# Mutations in a minibinder against a Gibbsiella DUF1737 protein

The starting design is a helical minibinder of 93 residues, modelled against the DUF1737 domain-containing protein of Gibbsiella quercinecans.

Target sequence: MKAYRYITGPDDAEFCQRITKLLNNGWEIAGPATLTFDTERKRVICGQPITKEISSLEYTDDVDLNAI

Starting design: GPSGEEVPPEELVERIKFLSDFLVEVAKQVPYESPEEVEENAANNARVFTKAAKEAPPEVAAKIYALIAKFRAKFAEIAKEVEERVKAAGGSG

Folding the sequences together gives this model.
Amino acid sequence: MKAYRYITGPDDAEFCQRITKLLNNGWEIAGPATLTFDTERKRVICGQPITKEISSLEYTDDVDLNAI
Amino acid sequence: GPSGEEVPPEELVERIKFLSDFLVEVAKQVPYESPEEVEENAANNARVFTKAAKEAPPEVAAKIYALIAKFRAKFAEIAKEVEERVKAAGGSG
């Protein structure tokens, strides 16, 4: 199974740490990041698509994508 | 959380520097299909950073524009690498 997640967050170290932790847990970059500017808070918001190959698992609605 | 909290201008420069460096490293792992896709992604991201610069005081904006220039230069290097990779995969077919 190839799992997909789209991780979003502001332009802070916590967001980058979340992505890095997922990459260290077998997730891979699936495509380019998308950005928007939050004019109210004056900060950049980033979305980063990631994927993970799980050869021993078939997808069902019961799969917890946060646990793999 | 506090929906009205505004990021200070000097912190914004540091945030954009950190994020732009991170995005350059991420882009090296993106499965780009063409150098044109790399440049389009760079342009779209640069447009968002430019909007941030336009919202900032002039001294801060100048720093953000310098970061944008560095960001674009690094994506141009990635575009060259992608071009070579695509040409190698496409071979003389």
């Amino acid at each position: 199974m190839k799992a997909y997640r789209y991780i979003t967050g502001p332009d802070d170290a916590e967001f980058c740490q979340r992505i890095t932790k997922l990459l260290n847990n077998g997730w891979e970059i699936a495509g380019p990041a998308t950005l928007t500017f939050d004019t109210e808070r004056k900060r950049v918001i980033c979305g980063q698509p990631i994927t993970k190959e799980i050869s021993s698992l078939e997808y069902t609605d019961d799969v917890d994508l946060n646990a793999i | 959380g506090p929906s009205g909290e505004e990021v200070p201008p000097e912190e914004l420069v540091e945030r954009i520097k950190f994020l732009s460096d991170f995005l350059v490293e991420v882009a090296k792992q993106v499965p780009y299909e063409s150098p044109e896709e790399v440049e389009e992604n760079a342009a779209n991201n640069a447009r968002v950073f430019t909007k941030a610069a336009k919202e900032a005081p002039p001294e801060v904006a100048a720093k953000i524009y310098a970061l944008i220039a560095k960001f674009r230069a690094k994506f141009a290097e990635i575009a060259k690498e992608v071009e070579e990779r695509v040409k190698a995969a496409g071979g003389s077919g």

The binder's first helix lies against the target's helix at Ala13, Cys16 and Ile19 and reaches toward the target's strands. The following loop runs along target residues Ile29 to Pro32, and the second helix covers target strand residues Leu35 to Phe37 and Val44. At the edges, binder Arg15 and Glu55 form salt bridges with target Asp11 and Lys42, respectively.

All structures and binding effects here are model predictions, and experiments might show something different. Each trial mutates the best design so far, called the reference, and is compared with it.

## Trial 1: Asn45Asp/Val60Ala

Binder Asn45, in the second helix, touches target Leu35, while Val60, in the third, has no lasting target contact. The predicted effect is positive, and the variant becomes the reference. Asp45 still meets Leu35, and binder Asn41 loses its hydrogen bond to the backbone of target Ala33. These contacts do not explain the gain, and neither mutation can be credited alone.

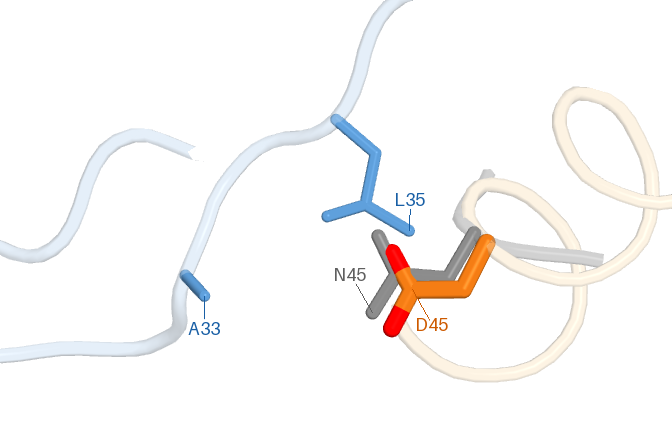
Asn45Asp near target Ala33 and Leu35, with the old side chain in gray, the new one in orange and target residues in blue, as in all close-ups. Only one of the repeated predictions is pictured each time, with dashes for its possible hydrogen bonds; some don't hold up in repeat predictions, and the text doesn't count them.

## Trial 2: Leu19Lys

Binder Leu19, in the first helix, rests against target Asp11 and Val44. Predicted affinity falls sharply, and the variant has no reliable bound structure. Lysine could in principle pair with Asp11, but the cost of burying its charge in largely nonpolar surroundings probably dominates.

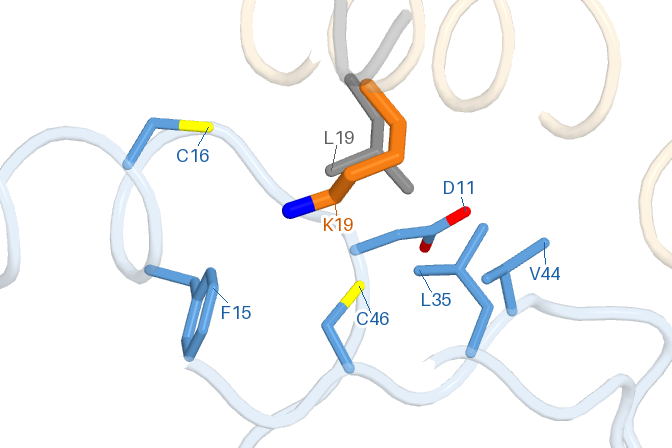
Leu19Lys with target Asp11, Phe15, Cys16, Leu35, Val44 and Cys46.

## Trial 3: Gly1Ser/Val26Thr/Gln29Arg/Lys51Gln

Binder Val26 and Gln29, late in the first helix, both touch target Ile29. Lys51, in the second helix, lies against target Phe37, and Gly1 has no regular partner. The set is predicted to be helpful, and all four mutations are carried forward. Thr26, Arg29 and Gln51 keep their predecessors' partners, leaving the source of the gain unclear.

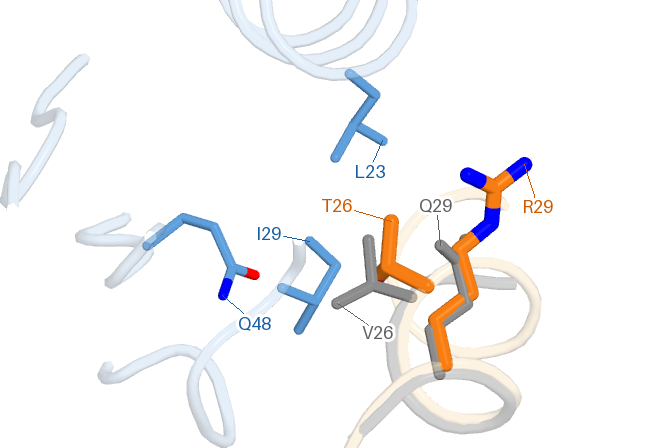
Gln29Arg and Val26Thr with target Leu23, Ile29 and Gln48.

## Trial 4: Val7Glu/Asp45Trp

Binder Val7, in the N-terminal loop, touches target Arg43 and makes a backbone hydrogen bond with target Arg41. Asp45 sits against target Leu35. The pair is predicted to destabilize the complex considerably. Glu7 disengages, Trp45 spreads over target Ala33 and Leu35, and binder Arg15 gains a hydrogen bond to the backbone of target Asp11. Either the detached loop or the bulk of tryptophan could be responsible.

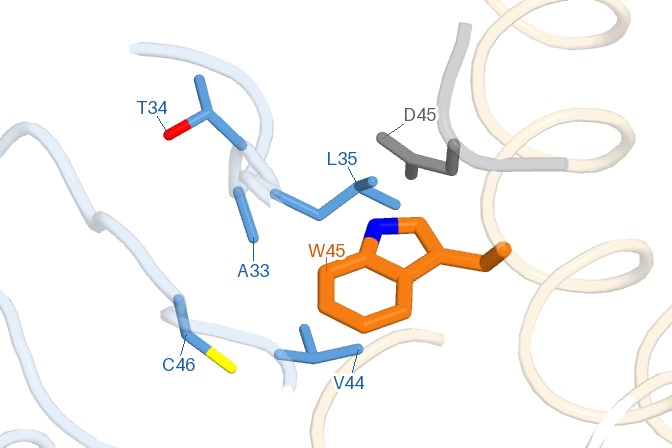
Asp45Trp with target Ala33, Thr34, Leu35, Val44 and Cys46.

## Trial 5: Asp45Val

Binder Asp45, the neighbor of target Leu35, now changes alone. The predicted effect is negative. Val45 keeps that contact, but binder Leu19 loses touch with target Asp11. Although valine is nonpolar like Leu35, its branching near the backbone suits helices poorly and may shift the fit.

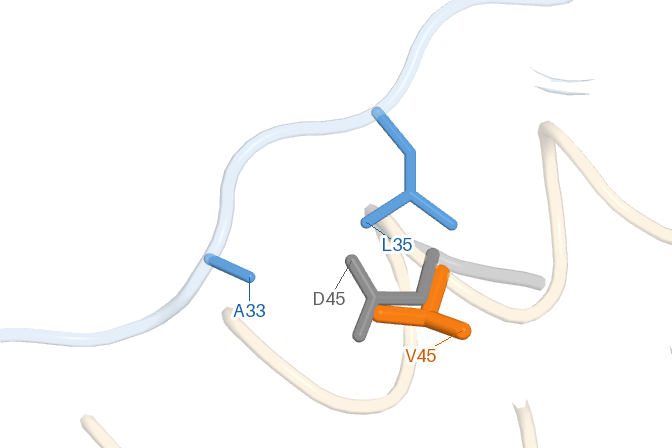
Asp45Val with target Ala33 and Leu35.

## Trial 6: Val30Tyr/Asn41Gln

Binder Val30, in the loop after the first helix, meets target Ile29, Gly31 and Pro32, and binder Asn41 also touches Pro32. Together the mutations are predicted to be very harmful. Tyr30 adds target Ala30 to its partners, and Gln41 stays by Pro32. Binder Arg29 trades target Ile29 for target Leu23 and a salt bridge with target Glu28, while binder Phe18 leaves target Ala13 and Cys16. The larger side chains may lever the first helix out of place.

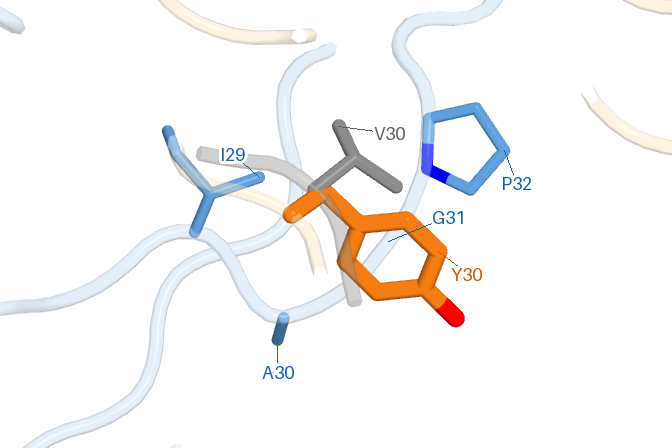
Val30Tyr with target Ile29, Ala30, Gly31 and Pro32.

## Trial 7: Leu12Ala

Binder Leu12, early in the first helix, only grazes target Asp11, Lys42 and Arg43. The mutation is predicted to stabilize the complex and joins the reference. Ala12 retains just a faint contact with Lys42. Leucine probably contributed little among these charged residues, and a smaller, helix-friendly side chain may let them settle more easily.

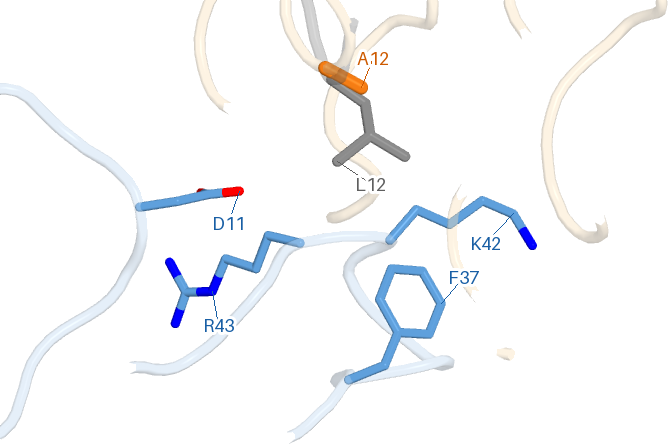
Leu12Ala with target Asp11, Phe37, Lys42 and Arg43.

## Trial 8: Pro2Ser/Leu23Glu/Val48Ser/Ala52Val

Binder Pro2 brushes target Glu40, and binder Leu23 touches target Leu35. In the second helix, Val48 covers target Leu35, Thr36, Phe37 and Val44, and Ala52 meets Phe37. Predicted affinity falls steeply, and the binder cannot be placed with confidence. Polar groups at binder positions 23 and 48, facing a hydrophobic surface, are plausible causes, though neither is isolated here.

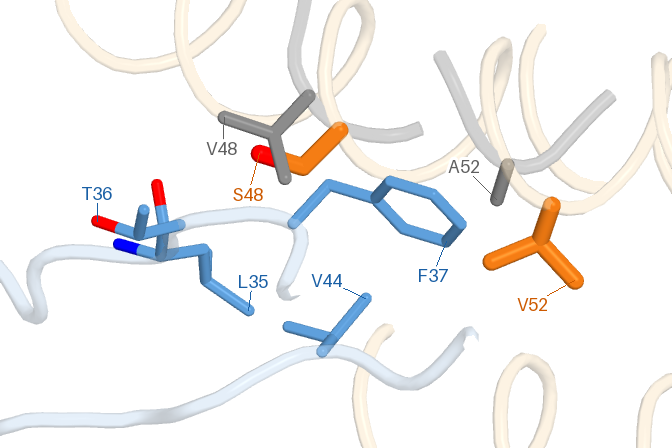
Val48Ser and Ala52Val with target Leu35, Thr36, Phe37 and Val44.

## Trial 9: Pro2Glu/Phe22Met/Asp45Glu/Phe49Met

Binder Phe22 lies against target Cys16 and Ile19, Phe49 against target Leu35 and Val44, and Asp45 against Leu35. Pro2 skims target Glu40. The predicted effect is strongly negative. Met22 shifts to target Phe15 and Cys16, Met49 hardly reaches Leu35, and Glu45 keeps its partner. Binder Leu19 gains Leu35, but Glu2 disengages, and binder Glu6, Val7 and Val30 lose interactions. Flexible methionines may fill the interface less well than the aromatic rings.

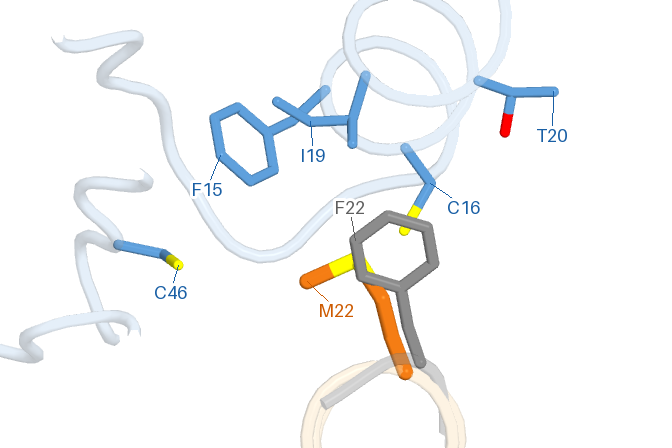
Phe22Met with target Phe15, Cys16, Ile19, Thr20 and Cys46.

## Trial 10: Val48Asp

Binder Val48 sits on the target's strands, among Leu35, Thr36, Phe37 and Val44. This single mutation is predicted to destabilize the complex severely. No dependable binding mode emerges, probably because a carboxylate would have to shed water on this mostly nonpolar patch without a compensating charge.

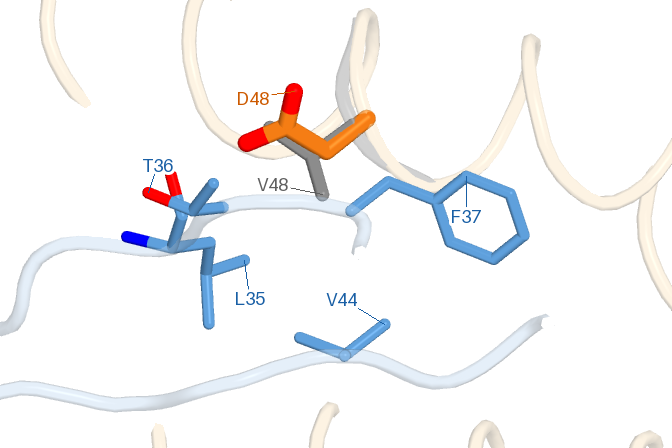
Val48Asp with target Leu35, Thr36, Phe37 and Val44.

## Trial 11: Pro31Lys/Asp45Ile

Binder Pro31, in the connecting loop, touches target Ala30, and Asp45 touches target Leu35. The combination is predicted to be harmful. Ile45 stays against Leu35, but Lys31 has no lasting partner and binder Val30 loses target Ile29. Removing proline may loosen the loop, and isoleucine shares valine's branching, so either could contribute.

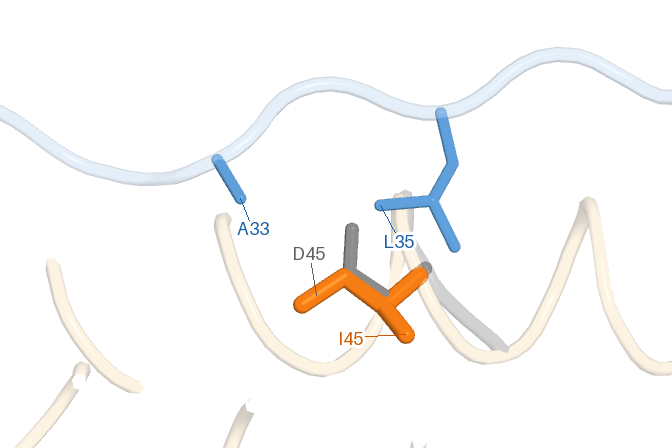
Asp45Ile with target Ala33 and Leu35.

## Trial 12: Ala56Leu/Phe75His

Neither binder Ala56, just after the second helix, nor Phe75, in the third, touches the target consistently. Predicted affinity rises, and both mutations enter the reference. The new residues also stay off the target. Binder Val7 even loses its interactions with target Arg41 and Arg43, and binder Arg15 its salt bridge with target Asp11. The contacts do not account for the gain, which may arise within the binder's own fold.

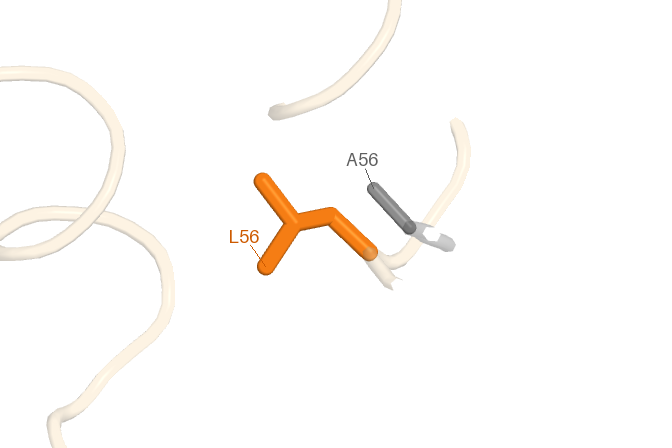
Ala56Leu, with no target residue close enough to be drawn.

## Trial 13: Arg15Lys/Arg29Gln/Phe49Leu/Glu55Arg

Binder Arg15 touches target Asp11 and lies near the like-charged target Arg43. Arg29 meets target Ile29, and Phe49 meets target Leu35 and Val44. Glu55, ending the second helix, touches target Phe37 and forms a salt bridge with target Lys42. A large negative effect is predicted. Lys15 and Gln29 keep Asp11 and Ile29, respectively, but Leu49 no longer reaches Val44, and Arg55 stays by Phe37 and Lys42 without the salt bridge. Thinner packing and charge repulsion may both matter.

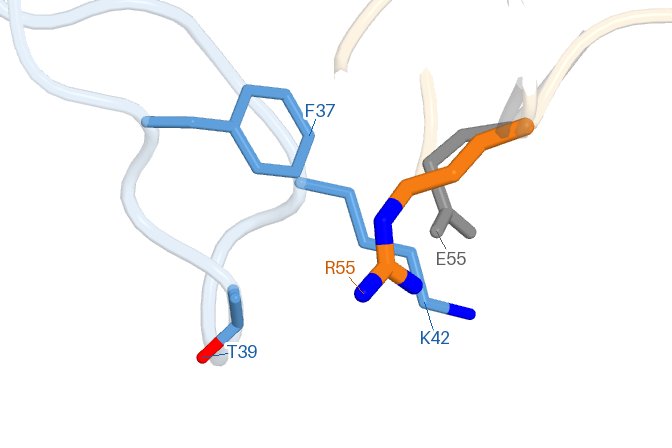
Glu55Arg with target Phe37, Thr39 and Lys42.

## Trial 14: Leu19Glu/Phe22Gln/Leu23Glu/Phe49Trp

Binder Leu19 now touches target Asp11 and Cys46, and Phe22 touches target Cys16 and Ile19. Binder Leu23 and Phe49 share target Leu35, with Phe49 also reaching target Val44. The set is predicted to be highly harmful, and the binder's position becomes uncertain. The first helix loses much of its hydrophobic face, and Glu19 would approach the like-charged Asp11, which together are a likely explanation. The effect of Trp49 cannot be separated.

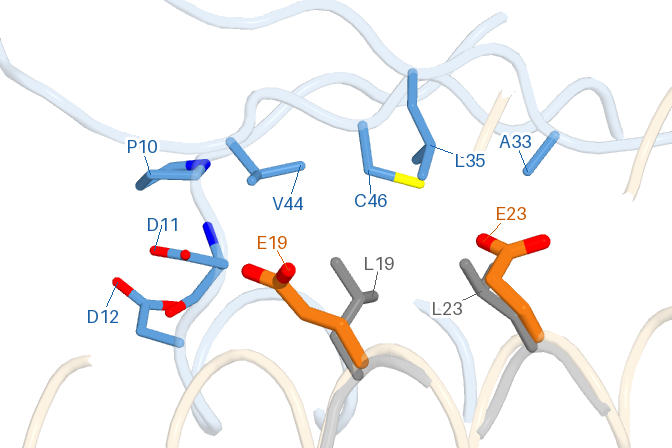
Leu19Glu and Leu23Glu, laid onto the reference's pose, with target Pro10, Asp11, Asp12, Ala33, Leu35, Val44 and Cys46.

## Trial 15: Glu6Arg/Ala52Val

Binder Glu6 lightly contacts target Lys42, and Ala52 sits against target Phe37. Predicted affinity falls. Arg6 disengages, while Val52 remains on Phe37. Binder Arg15 regains its salt bridge with target Asp11, but binder Leu19 loses Asp11 and Phe49 loses target Val44. Valine may push the helix outward, or Arg6 may be repelled by Lys42.

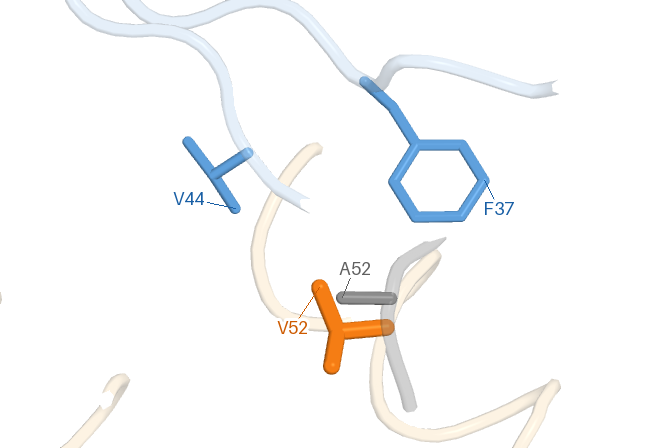
Ala52Val with target Phe37 and Val44.

## Trial 16: Leu19Ala

This mutation shortens binder Leu19, which lies against target Asp11 and Cys46. It is predicted to destabilize the complex greatly. Ala19 only skims Asp11 and misses Cys46, probably leaving a cavity. With the lysine result, this suggests that the position needs both bulk and nonpolar character.

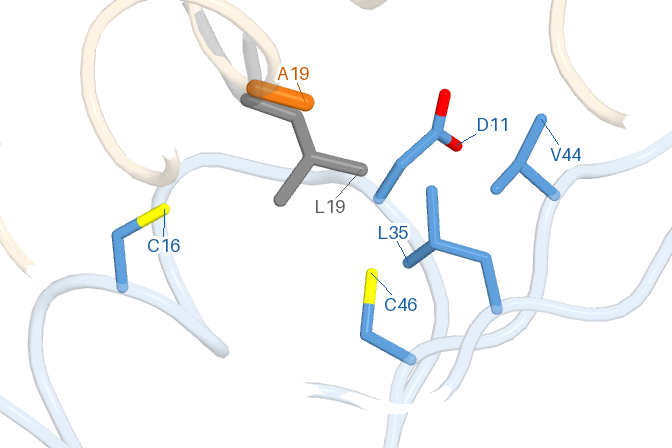
Leu19Ala with target Asp11, Cys16, Leu35, Val44 and Cys46.

## Trial 17: Glu6Gln/Glu55Ile

Binder Glu6 grazes target Lys42, while Glu55 forms a salt bridge with it and touches target Phe37. The pair is predicted to be harmless but no improvement, so the reference stands. Gln6 still grazes Lys42, and Ile55 contacts both Phe37 and Lys42. The salt bridge appears dispensable, perhaps because nonpolar packing replaces it.

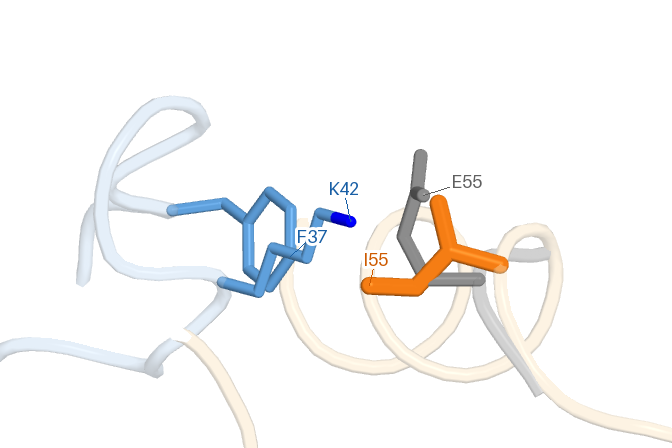
Glu55Ile with target Phe37 and Lys42.

## Trial 18: Phe18Ile/Leu23Met/Asp45Asn/Gln51Glu

Binder Phe18 touches target Ala13 and Cys16, binder Leu23 and Asp45 touch target Leu35, and Gln51 touches target Phe37. The predicted effect is about neutral, and the mutations are not retained. Ile18 contacts its partners only weakly, while Met23 and Glu51 keep theirs. Asn45 stays against Leu35 and hydrogen-bonds to the backbone of target Ala33 and Leu35, and binder Leu19 gains target Phe15. Gains and losses may cancel.

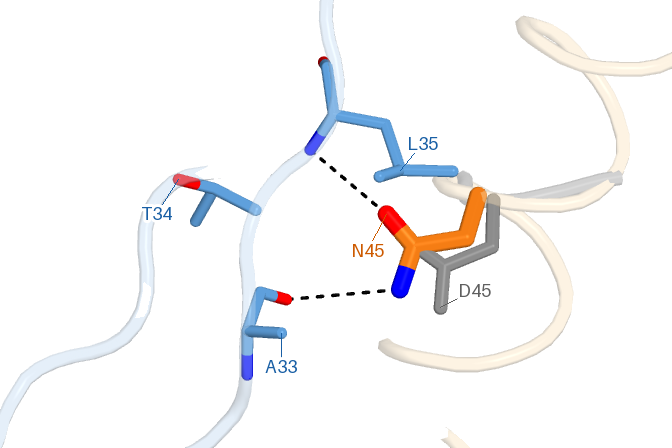
Asp45Asn with target Ala33, Thr34 and Leu35.

## The final design

The best design is the reference from trial 12, carrying Gly1Ser/Leu12Ala/Val26Thr/Gln29Arg/Asn45Asp/Lys51Gln/Ala56Leu/Val60Ala/Phe75His. Its predicted binding is far better than that of the starting design, and its interface is modelled with confidence.

Final sequence: SPSGEEVPPEEAVERIKFLSDFLVETAKRVPYESPEEVEENAANDARVFTQAAKELPPEAAAKIYALIAKFRAKHAEIAKEVEERVKAAGGSG

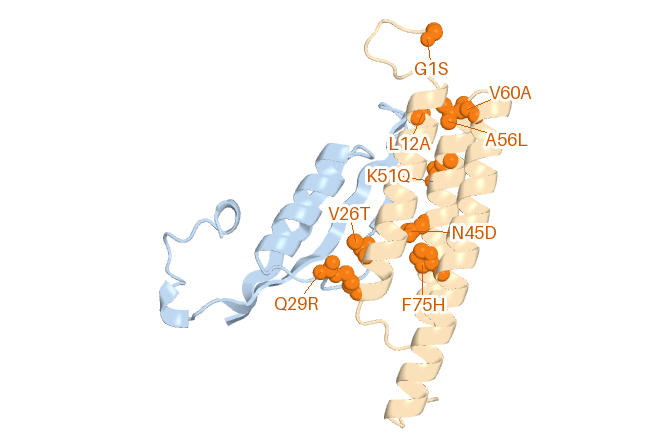
The whole final complex, with the target in pale blue, the binder in pale orange and side chains that differ from the start as orange spheres.

## What this target wants from a binder

The predictions favor a hydrophobic center covering target Cys16, Ile19, Leu35, Phe37, Val44 and Cys46. The clearest evidence is for binder Leu19, where nonpolar bulk appears necessary, and Val48, where a negative charge is strongly disfavored. Combined mutations also support keeping the binder's Phe22 and Phe49, leucine or methionine at 23, a small Ala52, and Val30 and Pro31 along the target's loop.

Around this center, the predictions favor alanine over leucine at binder position 12, and a short polar residue, aspartate or possibly asparagine, at 45. Binder positions 26, 29 and 51 accommodate polar side chains. Position 55 accepts glutamate or isoleucine, while a positive charge there, beside target Lys42, is suspect.

The changes to avoid, on these predictions, are charges or cavities in the center, branched hydrophobic residues at binder position 45, and probably extra bulk against the target's loop. Added contacts alone are a poor guide, since the predicted gains come from mutations that preserve the center while altering its rim or sites away from the target.